User: What surface does this minibinder cover on its target, the lysidine-tRNA(Ile) synthetase C-terminal domain-containing protein from Bacteroidota?

Target: MFVDENALQFPLILRTKQNGDKFIPLGMKGFKKISDYFIDEKVPLHLKSDIPILVNGNGEVIWIAGMRQDNRYKLTKATKKVAIFELENY

Starting binder: LKIPEPPNPKNGHNFDVYESIIDANGNETVIDQAEDPDGLVAPEFDDDDPDSFHLTIPRPPEGTILRIILFLERKGRRRPLVLTFRYRRL

The two are predicted to dock like this:
């Protein structure tokens, strides 16, 4: 997953989903609750606490790790430095 | 590429975290965050929800590769998740 480095506000947070978490899925214009996103993706209830949520220092969700980037954090033609995040499941 | 193997669950939380930093010269340092508070990644624990995790990630030094090695304990299973973070100039 690639993010424009200028969009990052440190420190970042990597955490489990919290109530009311929302993001704008890549390619969409509107907010979606992460709980609703997990339902739509058919994520089993027992796996929801295994999915890391990457959060910017301003409180915005950047990435549902291994699943979907927030559309606000996609690269642009003006991007000169990228932060690269990779998730490996073992 | 070696993932450290934790000896036992260390507390009432269902995760452990390790940090691996590869510096600009290719030297790797591995830090058990529970035993070394000087690492980059700082976990916060919630005793009321032992399956939850909350990690604070400061800006890593330029030219480094940061790996966050998260062991999730679920129903007697330990699953490593590895988040890798690095920069690239375009």

Expert: It covers the exposed strand edges around target Leu12 to Thr16 and Lys80 to Tyr90, pairing with them through backbone hydrogen bonds. Its side chains also reach the target's hydrophobic Phe10, Leu14 and Trp63 and acidic Glu5 and Asp50. All structures and binding effects discussed here are computed, not measured.

User: What happens with isoleucine in place of the binder's Leu72 and glutamate in place of its Leu90?

Expert: The modelled interface is about as good as before. Binder Ile72 still rests against target Asp50. Glu90 gives up leucine's contacts with target Thr79, Lys80 and Val82, including a backbone hydrogen bond, which suggests that the binder's tip is dispensable.

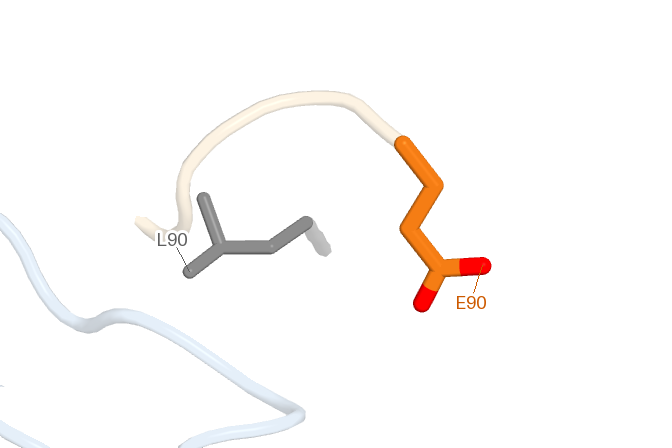
Glutamate (orange) in place of binder Leu90 (gray), with the old binder overlaid on the new pose and no target residue (blue in other close-ups) near enough to draw. Throughout, dashed lines are the polar contacts of just the one model drawn; the discussion ignores those that don't recur across predictions.

User: And methionine in place of Pro80, with isoleucine in place of Arg86?

Expert: This variant is computed to be neutral. Binder Met80 keeps proline's hold on target Tyr90. Ile86 retains the backbone bond to target Ile84 but loses the packing there and the salt bridge to target Glu86. New links from binder Arg77 to target His46 and Asp50 may compensate.

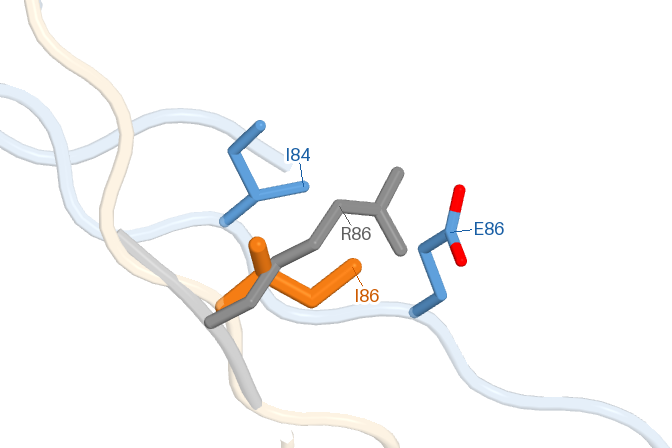
Isoleucine in place of binder Arg86, beside target Ile84 and Glu86.

User: What about phenylalanine in place of Thr56 and alanine in place of Arg88?

Expert: There is no clear predicted change. Binder Phe56 extends threonine's contact with target Pro11 to Ile13. The short Ala88 no longer reaches target Ile84, though its backbone still bonds to target Val82.

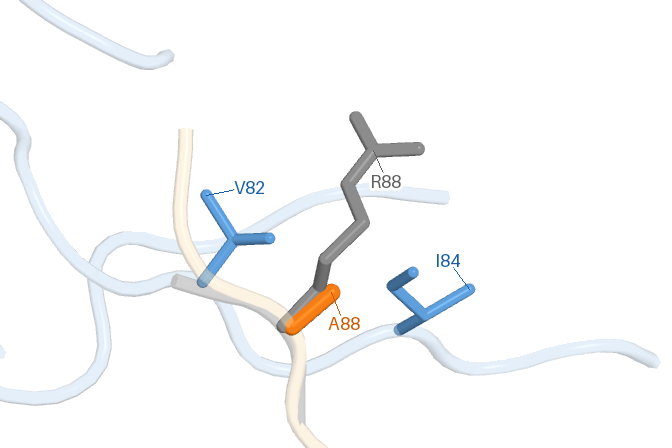
Alanine in place of binder Arg88, with target Val82 and Ile84.

User: How does glutamine in place of His54 fare with tyrosine in place of Arg86?

Expert: The prediction stays level. Binder Gln54 lies against target Ile13 and Arg15, as histidine does, and its amide adds a hydrogen bond to target Gln18. Tyr86 only grazes target Ile84 and Glu86, losing arginine's backbone bond and salt bridge.

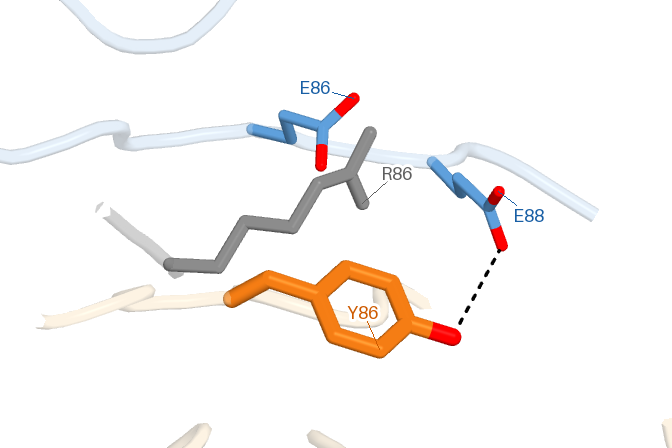
Tyrosine in place of binder Arg86, near target Glu86 and Glu88, with the old binder overlaid on the new pose.

User: Suppose the binder has methionine in place of Arg59 and arginine in place of Tyr87?

Expert: Neither a gain nor a loss is predicted. Binder Met59 stays against target Phe10 but cannot form a salt bridge with target Glu5. Arg87 takes over that bridge while surrendering tyrosine's packing, so the charge pairing seems to relocate.

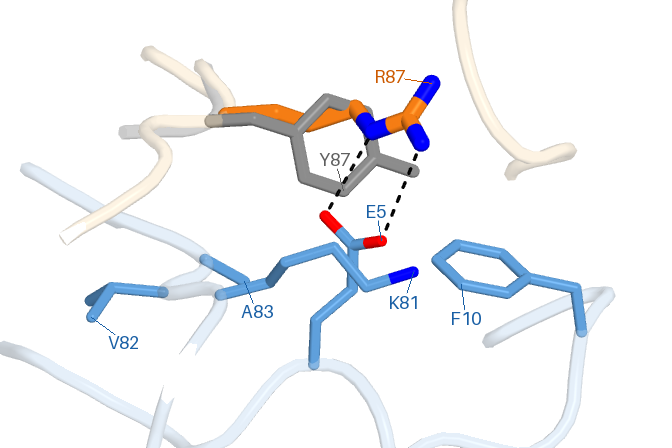
Arginine in place of binder Tyr87, among target Glu5, Phe10, Lys81, Val82 and Ala83.

User: What of leucine in place of Arg59 and valine in place of Leu83?

Expert: The modelled interface holds steady. Binder Leu59 keeps target Phe10 and drops the Glu5 bridge. The smaller Val83 touches target Leu14 but no longer Trp63, while binder Ile68 also meets that leucine, perhaps making up for the missing bulk.

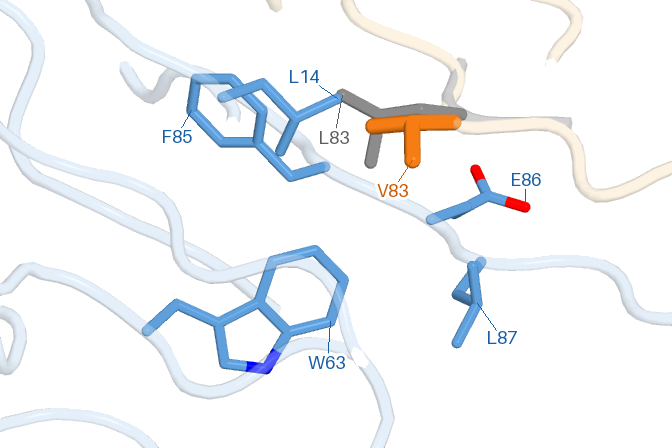
Valine in place of binder Leu83, with target Leu14, Trp63, Phe85, Glu86 and Leu87.

User: And phenylalanine in place of His54, plus tyrosine in place of Glu62?

Expert: Together they are computed to make little difference. Binder Phe54 covers target Ile13 and Arg15 much as histidine's ring does. Tyr62 loses glutamate's salt bridge to target Lys81 and merely brushes target Glu5, whose bridge to binder Arg59 also disappears.

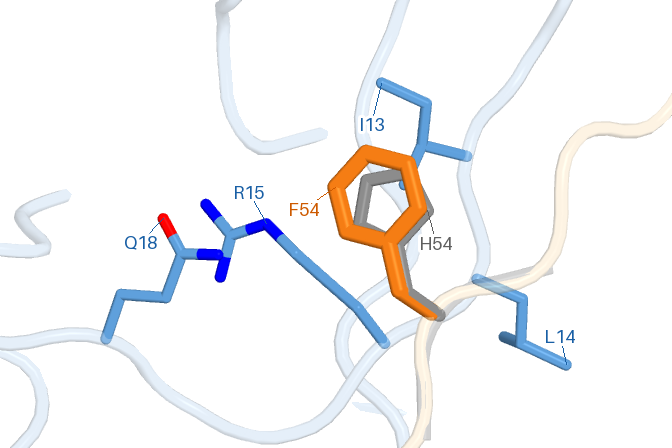
Phenylalanine in place of binder His54, by target Ile13, Leu14, Arg15 and Gln18.

User: What does glycine in place of Glu62 do alone?

Expert: It leaves the prediction essentially unchanged. Binder Gly62 has no lasting contact with the target, so glutamate's bridge to target Lys81 appears to contribute little, as is common for charge pairs that compete with water.

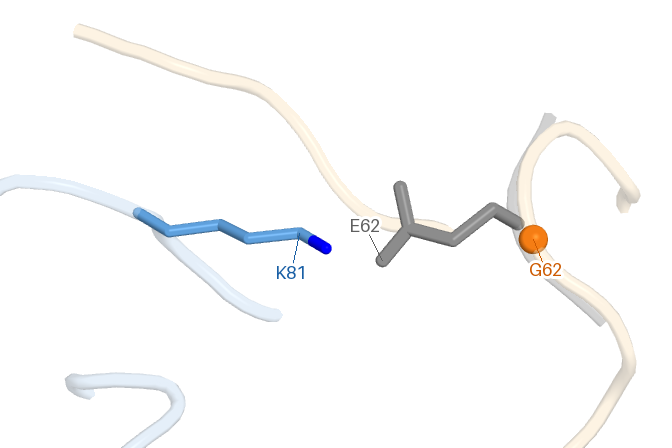
Glycine in place of binder Glu62, near target Lys81.

User: How about glutamine in place of Leu83 and phenylalanine in place of Leu90?

Expert: The computed outcome is about even, although the binder shifts position. Its polar Gln83 leaves target Leu14 and Trp63 for Pro52, hydrogen bonding to target Asn89 and the Asp50 backbone. Binder Phe90 trades leucine's contacts around target Lys80 for Ile84.

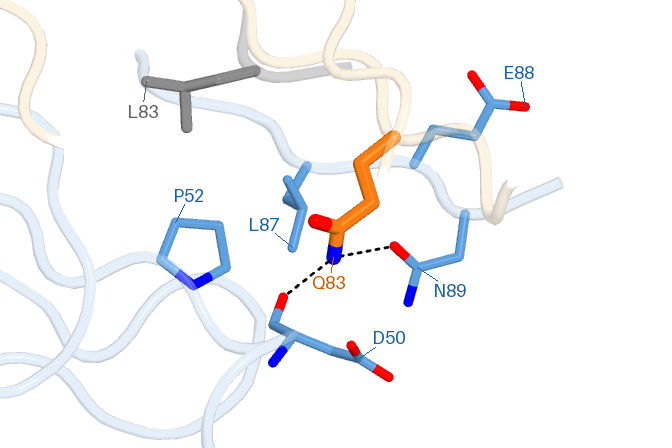
Glutamine in place of binder Leu83, with target Asp50, Pro52, Leu87, Glu88 and Asn89, and the old binder overlaid on the new pose.

User: What follows from valine in place of Pro80?

Expert: No appreciable change is predicted, and the starting binder remains the best design so far. Its Val80 preserves the backbone bond and packing with target Tyr90. Binder Arg77 picks up the target's His46 backbone and Asp50, without evident benefit.

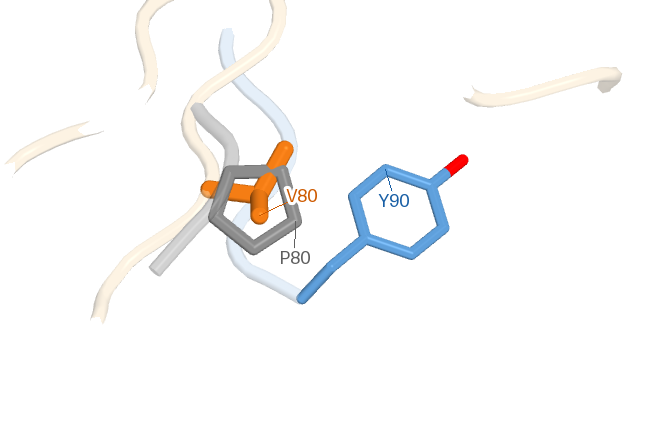
Valine in place of binder Pro80, against target Tyr90.

User: And alanine in place of Gln33 with serine in place of Ala42?

Expert: The modelled interface improves, making this the best design so far, and both mutations carry forward. Neither binder position, 33 in a loop or 42 in a strand, steadily touches the target before or after. The contacts do not explain the gain, and neither mutation can be credited alone.

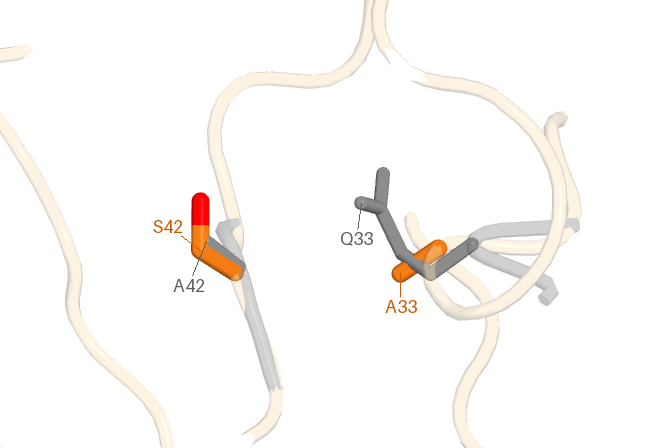
Alanine in place of binder Gln33 and serine in place of Ala42, with no target residue close enough to draw.

User: On that background, what about lysine in place of Pro58?

Expert: It is computed to be favorable and joins the best design so far. Both residues only skim target Phe10 and Pro11 from a binder loop. Elsewhere, binder Phe85 gains target Leu8, and binder Tyr87 loses target Ala83. Removing proline's constraint might let the loop settle differently, but the contacts give no clear cause.

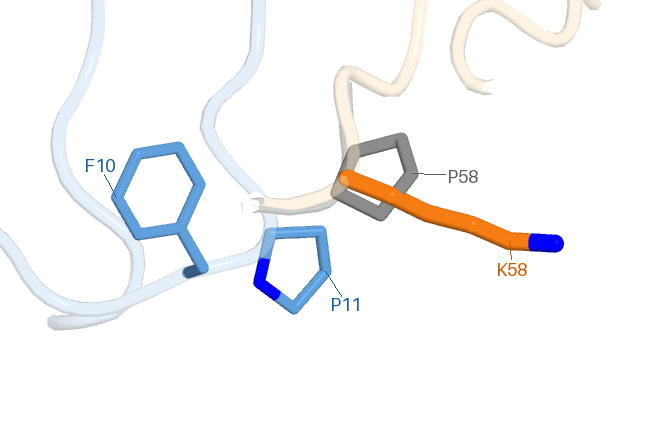
Lysine in place of binder Pro58, near target Phe10 and Pro11.

User: What is the effect of arginine in place of Glu73?

Expert: The variant is predicted to match the best design so far, and is not kept. Neither side chain at this binder strand position holds a target contact. Binder Arg79 gains target Tyr90, while binder Arg74 loses its bond to the target's Ser49 backbone.

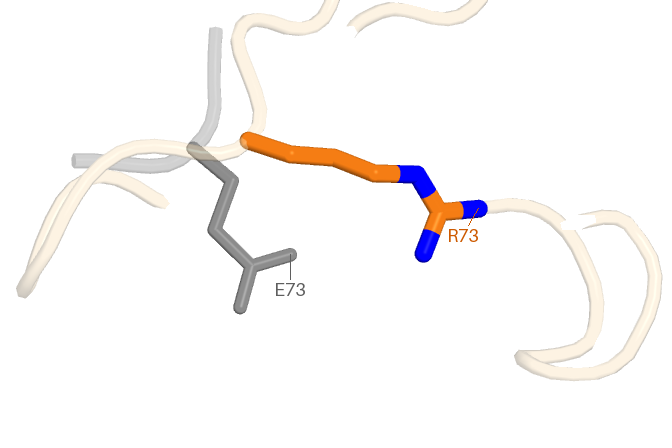
Arginine in place of binder Glu73, with no target residue near enough to show.

User: And leucine in place of Phe53?

Expert: That mutation is computed to be neutral. Binder Leu53 keeps target Arg15 and a backbone bond to Thr16, but loses the ring's packing against target Leu14, Thr16 and Pro52. New contacts from binder Asp51 to target Ser49 and binder Arg77 to target Asp50 may offset this.

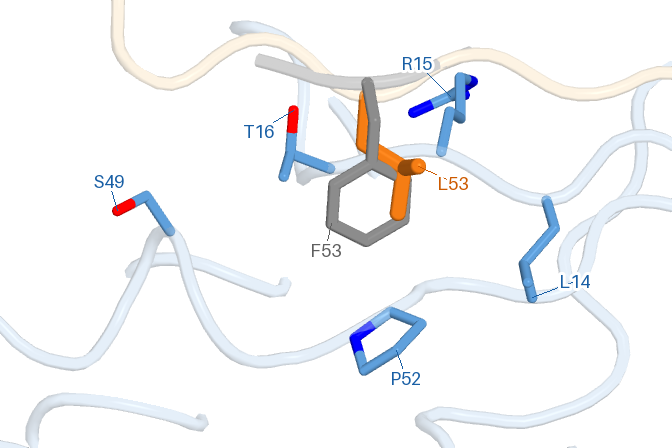
Leucine in place of binder Phe53, among target Leu14, Arg15, Thr16, Ser49 and Pro52.

User: How does histidine in place of Leu72 do with asparagine in place of Val82?

Expert: The modelled interface deteriorates, so both are left behind. Binder His72 swaps packing against target Asp50 for a hydrogen bond. Asn82 keeps the backbone bond to target Glu88 but loses valine's contact with target Tyr90. Replacing nonpolar contact with polar groups plausibly costs more than it returns, though either mutation could be responsible.

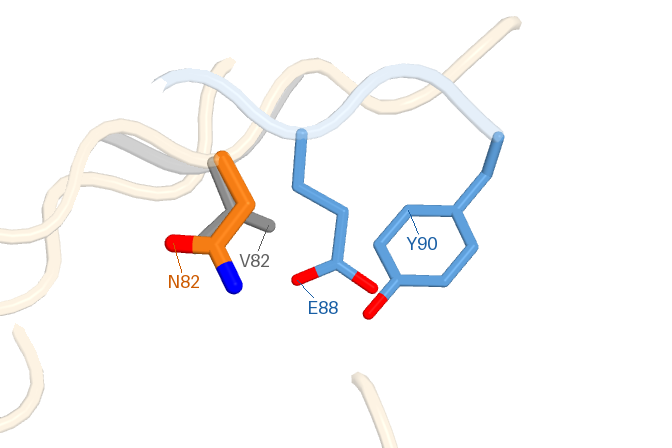
Asparagine in place of binder Val82, beside target Glu88 and Tyr90.

User: What about leucine in place of His54?

Expert: The prediction hardly moves, and histidine stays. Binder Leu54 meets target Ile13 and Arg15 just as histidine, glutamine and phenylalanine do, suggesting that this contact needs no particular chemistry.

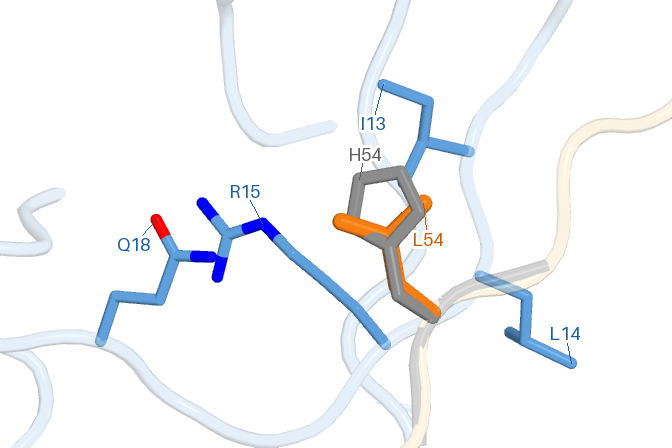
Leucine in place of binder His54, with target Ile13, Leu14, Arg15 and Gln18.

User: And serine in place of Leu72, together with tryptophan in place of Leu83?

Expert: This is a predicted loss, and neither is retained. Binder Ser72 loses leucine's contact with target Asp50. Trp83 keeps target Leu14 and exchanges target Trp63 for Leu54 and Phe85. Serine may leave a gap, or tryptophan may be too bulky; the pair cannot separate these explanations.

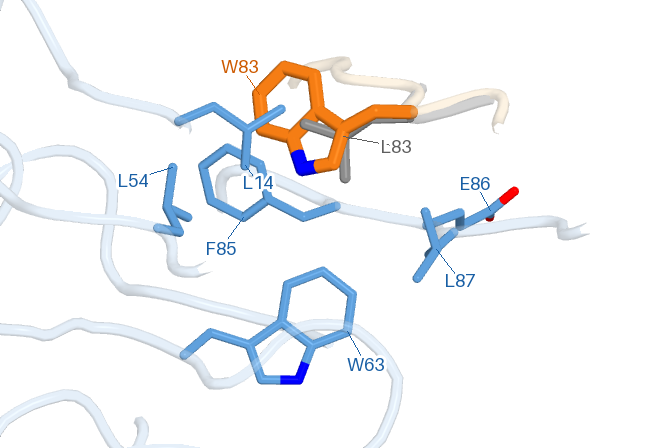
Tryptophan in place of binder Leu83, among target Leu14, Leu54, Trp63, Phe85, Glu86 and Leu87.

User: What if arginine in place of Glu73 is combined with valine in place of Pro80?

Expert: The combination brings a predicted gain and becomes the best design so far. Binder Arg73, like glutamate, has no stable target contact, and Val80 keeps proline's interactions with target Tyr90. Binder Arg77 gains the target's His46 backbone and Asp50, while binder Arg79 hydrogen bonds to target Asn89.

Valine's preference for strands and the added positive charge may together help these arginines settle around the acidic residue. That is uncertain: each mutation alone is computed to be neutral, valine on the starting design, and the Arg77 contacts also occur in neutral variants.

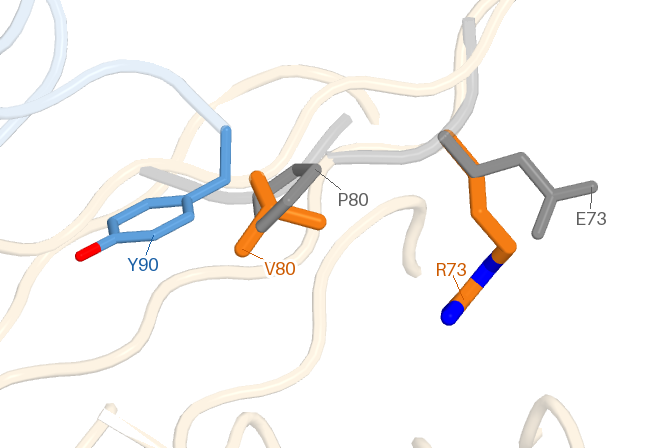
Valine in place of binder Pro80 and arginine in place of Glu73, with target Tyr90.

User: Which design is best overall?

Expert: The one carrying Ala33, Ser42, Lys58, Arg73 and Val80, which shows a large predicted gain over the start.

Final binder: LKIPEPPNPKNGHNFDVYESIIDANGNETVIDAAEDPDGLVSPEFDDDDPDSFHLTIKRPPEGTILRIILFLRRKGRRRVLVLTFRYRRL

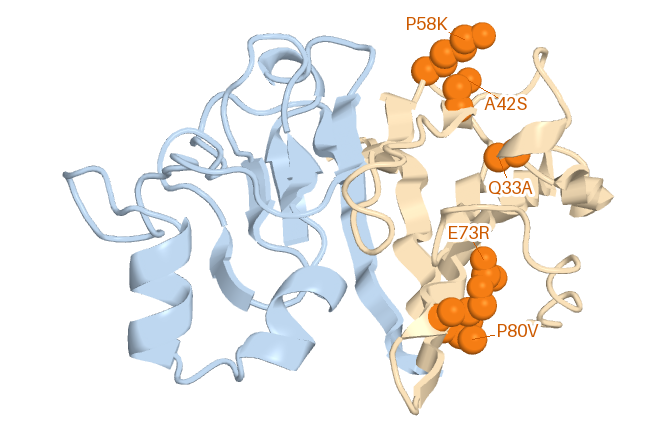
The whole final complex, with the target pale blue, the binder pale orange and side chains that differ from the start as orange spheres.

User: So what does this target want from a binder?

Expert: The predictions favor keeping backbone pairing along both target edges, through binder positions 53, 55 and 57 and the even positions from 80 to 88. In the best design, nonpolar side chains accompany that pairing: binder Phe53, Leu55 and Leu83 surround target Leu14, binder Phe85 meets target Phe10, and binder Val80 and Val82 meet target Tyr90. Target Asp50 receives both packing from binder Leu72 and positive charge from binder Arg74, Arg77 and Arg79.

They also favor leucine or isoleucine at binder position 72. Both variants computed to be unfavorable put a polar residue there, one alongside Asn82 and the other alongside Trp83, so those combinations are the ones to avoid, with individual blame unresolved.

Binder positions 54, 59, 62, 86 and 90 appear tolerant, and an extra contact does not reliably bring a predicted gain. The retained mutations leave their own target contacts much as they are, so the predictions favor preserving the interface while varying the residues around it.